# Reshaping a nanobody's interface with a cyanobacterial metal-binding protein

The starting design is a 119-residue nanobody modelled against a mostly helical face of a metal-binding protein from Cyanobacteriota, possibly one domain of it.

Target sequence: MAQHVLIVCEACGSDKKTPGDTPGKRLMRQLQVLHQQWPRRAELDLETTGCLCVCDRPCAIAFVGTHKPSFLFGDLSPETSAEDLLIAAELYLDKADGMVPAYDLPLPLRSRRIARIPAAP

Starting nanobody: QVQLQESGGGLVQAGGSLRLSCAASGITISDYMVAWYRQTPGKQRERIAIIYHSGSIYYVDSVKGRFTISRDDAKNTMYLQMNSLIPEDTAVYYCNLYRIGEGRITDFWGRGTQVTVSS

A model of the two together, with the target as the first chain:
């Protein structure tokens, strides 16, 4: 069982109900293509959720790790963000405390981090 | 034909220094993140240093402060400066080019160079 997960919202946005091919589902497909090739794939699970409560900033994802802060990203492109997200995942895995400075992130993600949720005590 | 060739390995006494080089041919390293890995017998290859596309550098704790990764894109070469060596640094060292793009993950590996640190 991986201690880290990247969670992709399938249903963010009140106006973004498309049958069977939501922006989040498209993003997840691209992540899955990269993940299956990724040597570190056993260190990170990919999961979906129905809602991350960021209804007007799709696509939204969260990084969650054992004893690490969680990070919420929004306004992600379903077509172009998967590559940058996997690089961000490597940074998240590599930082023992999970604290990824903005300047380490791929440039398109630096303005897309919405929240940091501290690790439970 | 892509080739990565490590050099600069060898035998060194504890406390000494080595500088590893990795020259690339058949590929332009500027399009890639660069990394060094090492492997001891019976263990899996461990990435010990990487330069990300942003230019940010990460080191594993066991080498931080002692090793320095660098790249010279004009010479199509990457380096690992290894200072204050200890016997635990004995391993085969591999250079690696790494890229995530165009729907795929691409990496290339050198053949490895042995570093042996004697007490």
């Amino acid at each position: 069982m991986a201690q880290h997960v990247l969670i992709v919202c399938e249903a963010c946005g009140s106006d973004k109900k498309t049958p069977g091919d939501t922006p989040g589902k498209r993003l997840m497909r691209q992540l899955q293509v990269l993940h299956q090739q990724w040597p570190r794939r056993a260190e990170l699970d990919l999961e979906t959720t129905g809602c991350l409560c960021v209804c007007d900033r799709p696509c939204a994802i969260a990084f969650v790790g054992t004893h690490k802060p969680s990070f919420l990203f929004g306004d992600l492109s379903p077509e172009t963000s998967a590559e940058d997200l996997l690089i961000a995942a490597e940074l998240y895995l590599d930082k023992a405390d999970g604290m990824v400075p903005a300047y380490d992130l791929p440039l398109p993600l630096r303005s897309r981090r919405i929240a940091r949720i501290p690790a439970a005590p | 034909q892509v080739q990565l060739q490590e050099s600069g390995g060898g035998l060194v006494q504890a406390g000494g220094s080595l500088r590893l080089s990795c020259a690339a041919s058949g590929i332009t390293i500027s399009d890639y993140m660069v990394a060094w890995y090492r492997q001891t017998p019976g263990k899996q290859r461990e990435r010990i240093a990487i330069i990300y596309h942003s230019g940010s550098i990460y080191y594993v704790d066991s080498v931080k402060g002692r090793f320095t990764i660098s790249r010279d894109d004009a010479k199509n070469t990457m380096y690992l400066q290894m200072n204050s060596l200890i016997p635990e640094d004995t391993a085969v060292y591999y250079c690696n080019l790494y890229r995530i793009g165009e729907g795929r993950i691409t990496d290339f590996w050198g053949r490895g160079t042995q570093v042996t640190v004697s007490s």

Numbering runs sequentially along each chain, without an antibody scheme. All structures and binding outcomes here are computed, and none is measured.

The nanobody's CDR3 loop lies across the target's Leu34, Gln37, Trp38, Glu83, Leu86 and Glu90. Met33 of CDR1 rests against target Ile87, while CDR2 reaches Leu91, Asp94 and Asp104. Framework Arg47 forms salt bridges with target Glu90 and Asp94, though it also sits near the like-charged Arg40.

Each variant changes the nanobody and is compared with the parent sequence, the best design so far.

## 1. Ser56Asp + Gly101Ala

Ser56 in CDR2 touches and hydrogen-bonds to target Asp104, while Gly101 in CDR3 grazes target Glu83. The variant is predicted to bind more weakly. Asp56 now meets target Leu107, and Ala101 makes no lasting contact. Repulsion from Asp104 is plausible, but either change could be responsible.

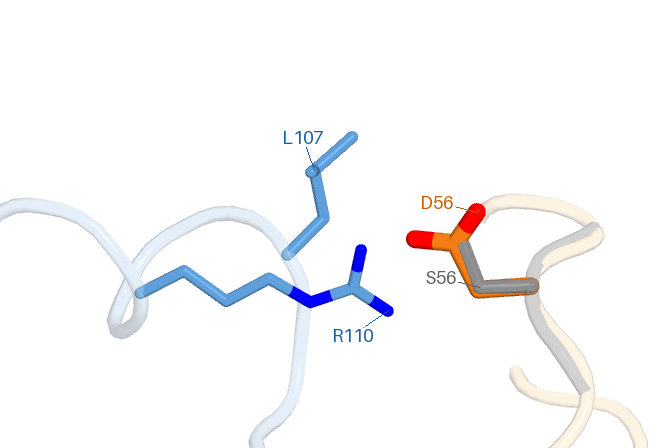
Ser56Asp near target Leu107 and Arg110, with the old binder laid onto the new pose, the old side chain gray, the new one orange and target residues blue. Only one of the repeated predictions is pictured each time, with dashes for its possible hydrogen bonds; the text goes by what most predictions agree on, which may be fewer bonds.

## 2. Gly101Glu

Gly101, at the edge of target Glu83, now changes alone. The result is a far poorer predicted binder, with no reliable placement on the target. A carboxylate so near Glu83 may be repelled.

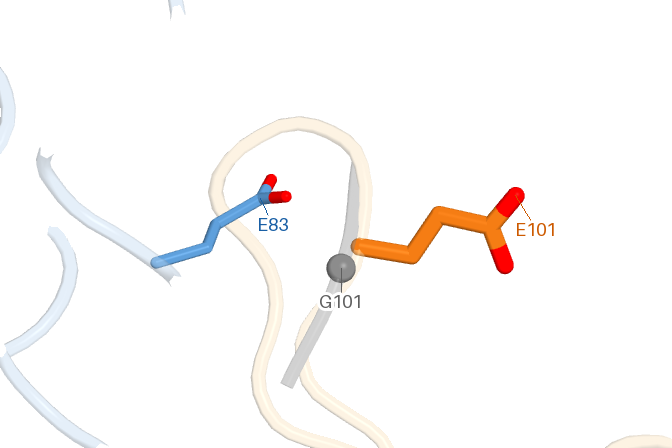
Gly101Glu beside target Glu83.

## 3. Ile100Asp

Ile100 in CDR3 nestles against target Leu34, Glu83 and Leu86. With aspartate here, the nanobody is predicted to bind much more weakly, and its pose becomes uncertain. Placing a charge between two leucines and beside another acid is probably costly.

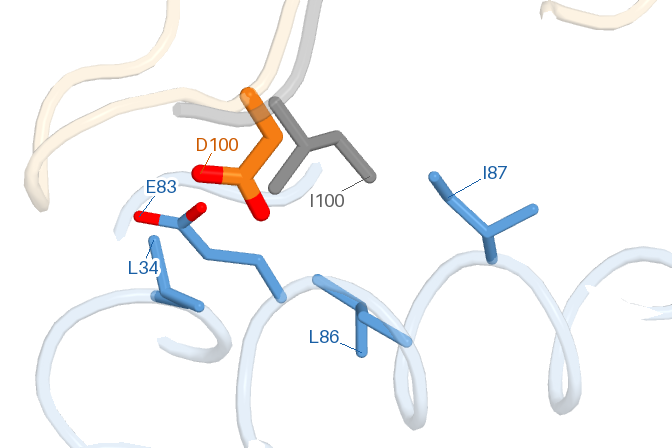
Ile100Asp laid onto the parent's pose, with target Leu34, Glu83, Leu86 and Ile87.

## 4. Tyr52Gly

Tyr52 in CDR2 leans on target Leu91 and hydrogen-bonds to Asp94. Removing its side chain gives a poorer predicted binder that cannot be placed with confidence. Glycine presumably leaves a gap where the ring covered the target.

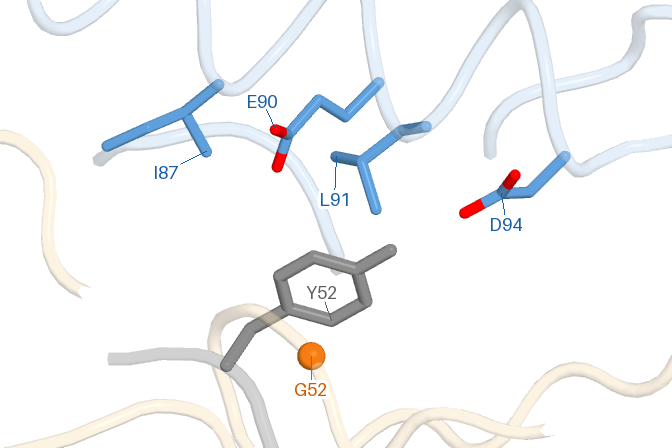
Tyr52Gly with target Ile87, Glu90, Leu91 and Asp94.

## 5. Ser56Leu + Gly101Lys

Ser56 has its hydrogen bond to target Asp104, and Gly101 only brushes target Glu83. This pair is predicted to bind more tightly and becomes the parent sequence. Leu56 gives up the hydrogen bond but lies against both Leu91 and Asp104, while Lys101 still only skims Glu83. Added nonpolar contact and a positive charge near an acid could each help, and their effects are not separated.

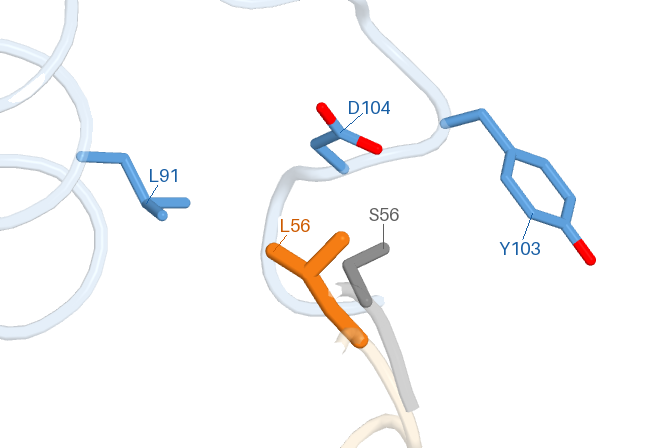
Ser56Leu with target Leu91, Tyr103 and Asp104.

## 6. Tyr98Leu

Tyr98 in CDR3 rests against target Glu90 and hydrogen-bonds to it. The leucine variant is predicted to bind far more weakly, with no dependable pose. Leucine has neither the ring's reach nor its hydroxyl, and either loss may matter.

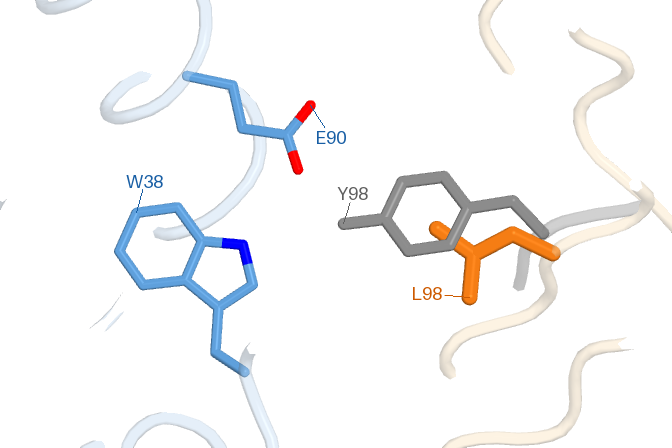
Tyr98Leu laid onto the parent's pose, with target Trp38 and Glu90.

## 7. Gly103Leu

Gly103 in CDR3 hydrogen-bonds to target Gln37 through its backbone. Leucine makes a better predicted binder and is carried forward. Its backbone bonds to Gln37 and Glu83, and its side chain settles against target Gln30 and Leu34, apparently covering surface that glycine left bare.

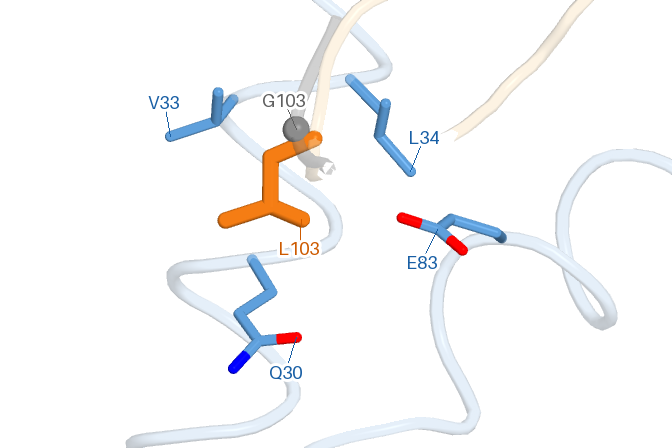
Gly103Leu with target Gln30, Val33, Leu34 and Glu83.

## 8. Leu103His

The new Leu103, lying against target Gln30 and Leu34, is exchanged for histidine. This variant is a much poorer predicted binder. His103 keeps the backbone bonds and adds a hydrogen bond to Gln30, but loses Leu34. That nonpolar contact seems worth more than the extra polar one.

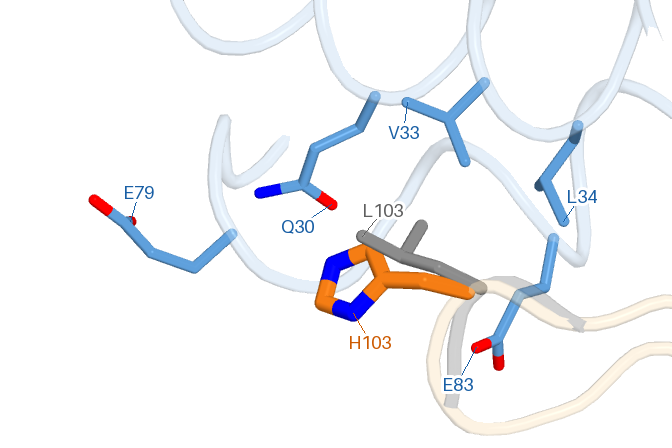
Leu103His with target Gln30, Val33, Leu34, Glu79 and Glu83.

## 9. His53Tyr

His53 in CDR2 has no consistent contact with the target. With tyrosine, the nanobody is predicted to bind more tightly, and the change joins the parent sequence. Tyr53 reaches target Ile87, while the nanobody's Ile100 loses a contact with that residue. The larger ring probably covers this hydrophobic spot well enough to repay the loss.

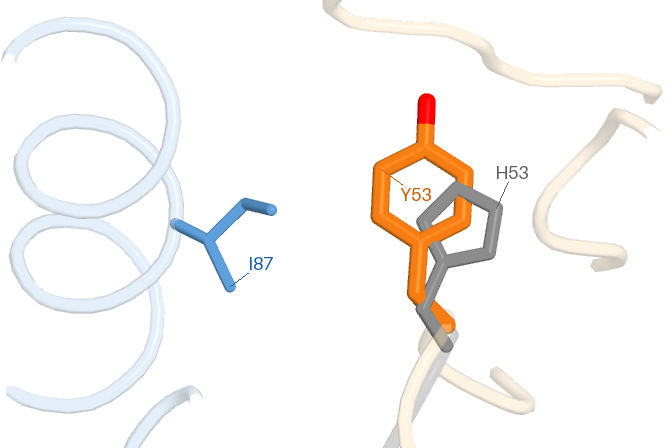
His53Tyr beside target Ile87.

## 10. Met33Leu

Met33 in CDR1 also presses against target Ile87. Its leucine replacement is predicted to bind much more weakly. Leu33 only grazes Ile87, and the nanobody's Leu56 loses target Leu91, although Tyr58 gains target Lys95 and Ile100 regains Ile87. Methionine's longer, unbranched chain may fit where a similarly greasy but branched one cannot.

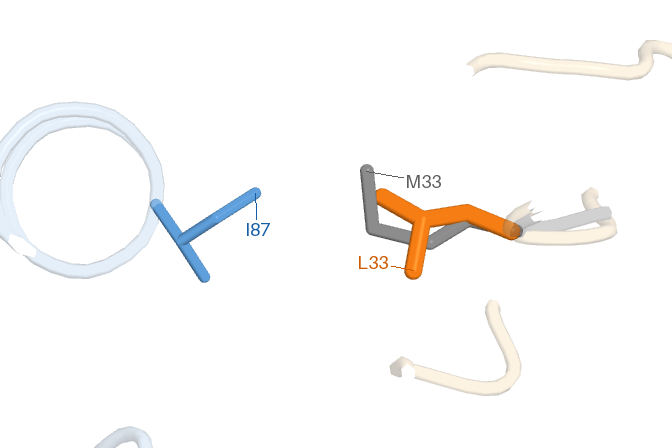
Met33Leu beside target Ile87.

## 11. Ile100His + Ile105Gln

Ile100 contacts target Leu34, Glu83 and Leu86. Ile105, also in CDR3, lies against target Leu34, Gln37 and Trp38, with a backbone hydrogen bond to Gln37. Changing both yields a far poorer predicted binder with an uncertain pose. Two polar side chains likely suit this hydrophobic patch badly, though their separate shares are unknown.

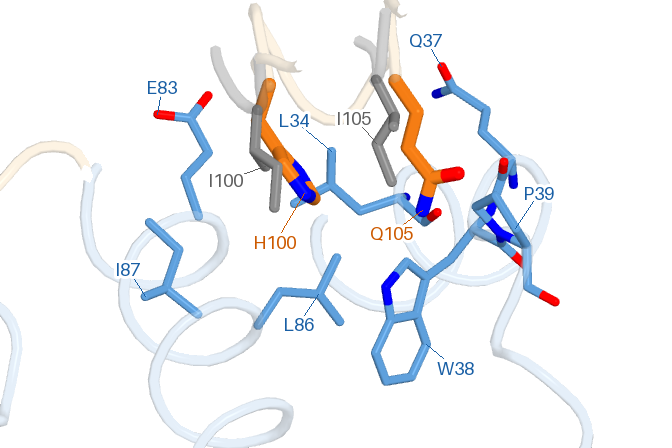
Ile100His + Ile105Gln laid onto the parent's pose, with target residues including Leu34, Gln37, Trp38 and Leu86.

## 12. Tyr52Arg

In the current parent sequence, Tyr52 covers target Ile87 and Leu91. The arginine variant is predicted to bind more weakly. Arg52 forms salt bridges with Glu90 and Asp94 and retains Leu91, but leaves Ile87, and the nanobody's Leu56 slips off Leu91. Charge pairs with acids that Arg47 already engages seem not to make up for the lost packing.

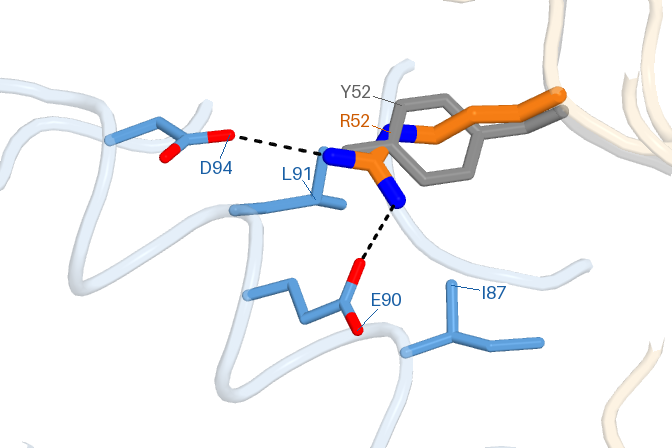
Tyr52Arg with target Ile87, Glu90, Leu91 and Asp94.

## 13. Arg104Thr + Ile105His

Arg104 in CDR3 makes only glancing contact with target Leu34 and Gln37, whereas Ile105 sits against both and Trp38. Together the changes make a much poorer predicted binder. Thr104 stays peripheral, and His105 keeps isoleucine's partners while adding a hydrogen bond to the Leu34 backbone. The nanobody's Tyr98, however, loses a hydrogen bond to Trp38. The contacts explain little of so large a drop, and neither change can be singled out.

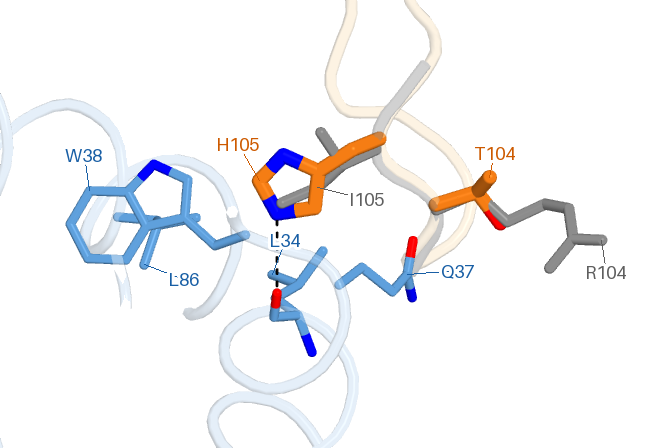
Arg104Thr + Ile105His with target Leu34, Gln37, Trp38 and Leu86.

## 14. Tyr58Arg + Tyr98Leu

Tyr58 in CDR2 rests on target Asp94 and hydrogen-bonds to its backbone. Tyr98 lies against target Glu90 and bonds to both it and Trp38. The variant is predicted to bind more weakly. Arg58 forms a salt bridge with target Asp104 but approaches the positive Lys95, and Leu98 has no stable contact. Tyr98Leu was unfavorable alone in an earlier parent, so it probably contributes here, while the role of Arg58 is unresolved.

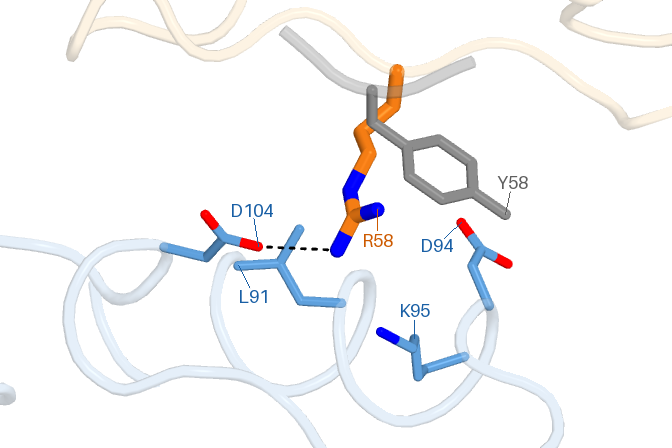
Tyr58Arg with target Leu91, Asp94, Lys95 and Asp104.

## 15. Tyr52Ile

Tyr52, spanning target Ile87 and Leu91, now becomes isoleucine. A far poorer predicted binder results. Ile52 meets target Pro106 instead, and the nanobody's Leu56 trades Leu91 and Asp104 for Arg110. Its Tyr58 gains Leu91, and its Asp61 pairs with target Lys95. This rearrangement suggests that the tyrosine ring helps seat CDR2 in a way that hydrophobicity alone does not.

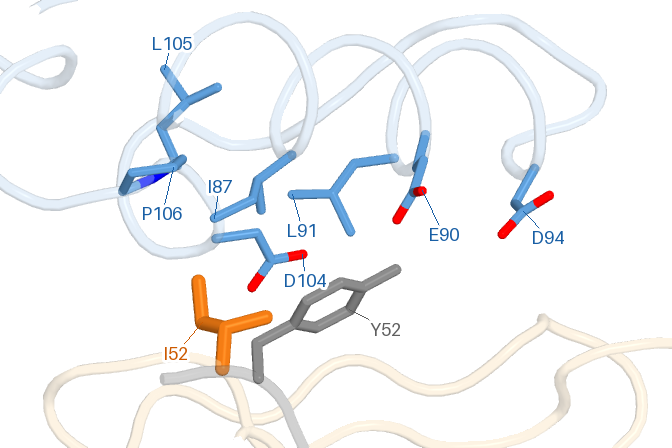
Tyr52Ile with target residues including Ile87, Leu91, Asp104 and Pro106.

## 16. Tyr58Phe

Tyr58 touches target Asp94 and hydrogen-bonds to its backbone, and phenylalanine removes only its hydroxyl. The variant is predicted to bind about as tightly as the parent sequence, which is retained. Phe58 still rests on Asp94, so the hydrogen bond appears dispensable.

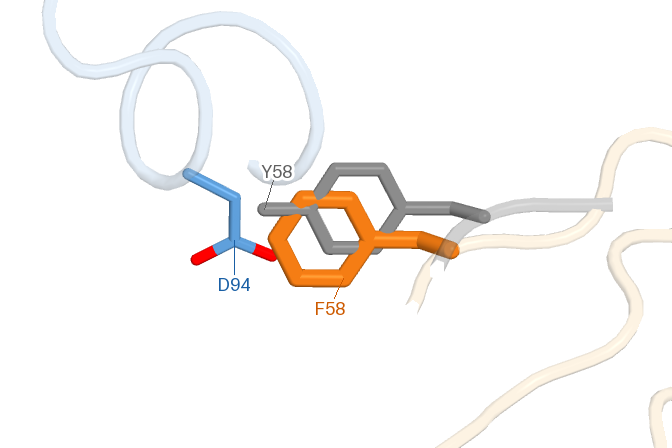
Tyr58Phe beside target Asp94.

## 17. Ile105Pro

Ile105 contacts target Leu34, Gln37 and Trp38, with its backbone bonded to Gln37. With proline, the nanobody is predicted to bind far more weakly and has no trustworthy pose. Proline lacks a backbone NH and restricts the loop's shape, so it may disturb both the hydrogen bond and the packing.

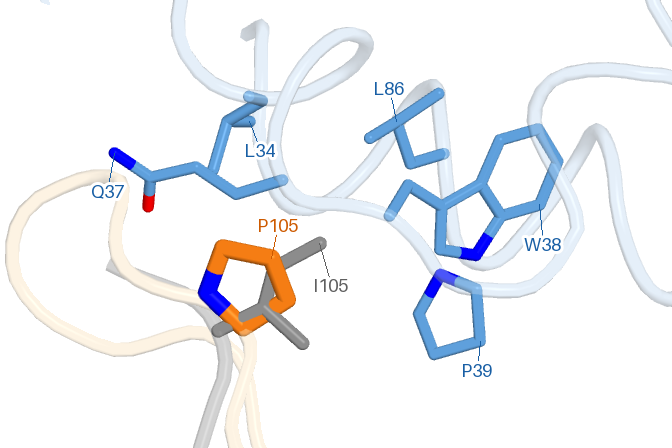
Ile105Pro with target Leu34, Gln37, Trp38, Pro39 and Leu86.

## The resulting design

The best design is variant 9, which carries His53Tyr + Ser56Leu + Gly101Lys + Gly103Leu. It is a far better predicted binder than the starting nanobody, and its interface is modelled with confidence.

Final sequence: QVQLQESGGGLVQAGGSLRLSCAASGITISDYMVAWYRQTPGKQRERIAIIYYSGLIYYVDSVKGRFTISRDDAKNTMYLQMNSLIPEDTAVYYCNLYRIKELRITDFWGRGTQVTVSS

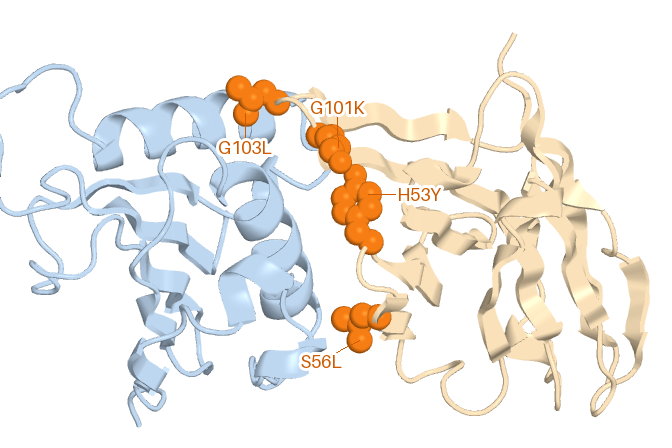
The whole final complex, with the target pale blue, the nanobody pale orange and the side chains that differ from the start as orange spheres.

## What this target wants from a binder

The predictions favor nonpolar coverage of two target patches. Around target Leu34, they favor the nanobody's Ile100, Leu103 and Ile105, with CDR3 backbone hydrogen bonds to Gln37 and Glu83. Over target Ile87 and Leu91, they favor flexible Met33 and the rings of Tyr52 and Tyr53, joined by Leu56, which was tested only together with Lys101.

Among the polar contacts, the predictions favor keeping the nanobody's Tyr98, which bonds to target Trp38 and Glu90. Its Arg47 retains the salt bridges to Glu90 and Asp94 but was never varied, and position 58 accepts either tyrosine or phenylalanine.

They disfavor acids at nanobody positions 100 and 101, near target Glu83, as well as proline at 105 and smaller side chains at 52 or 98. Above all, they disfavor giving up well-fitted hydrophobic contact for an extra hydrogen bond or salt bridge.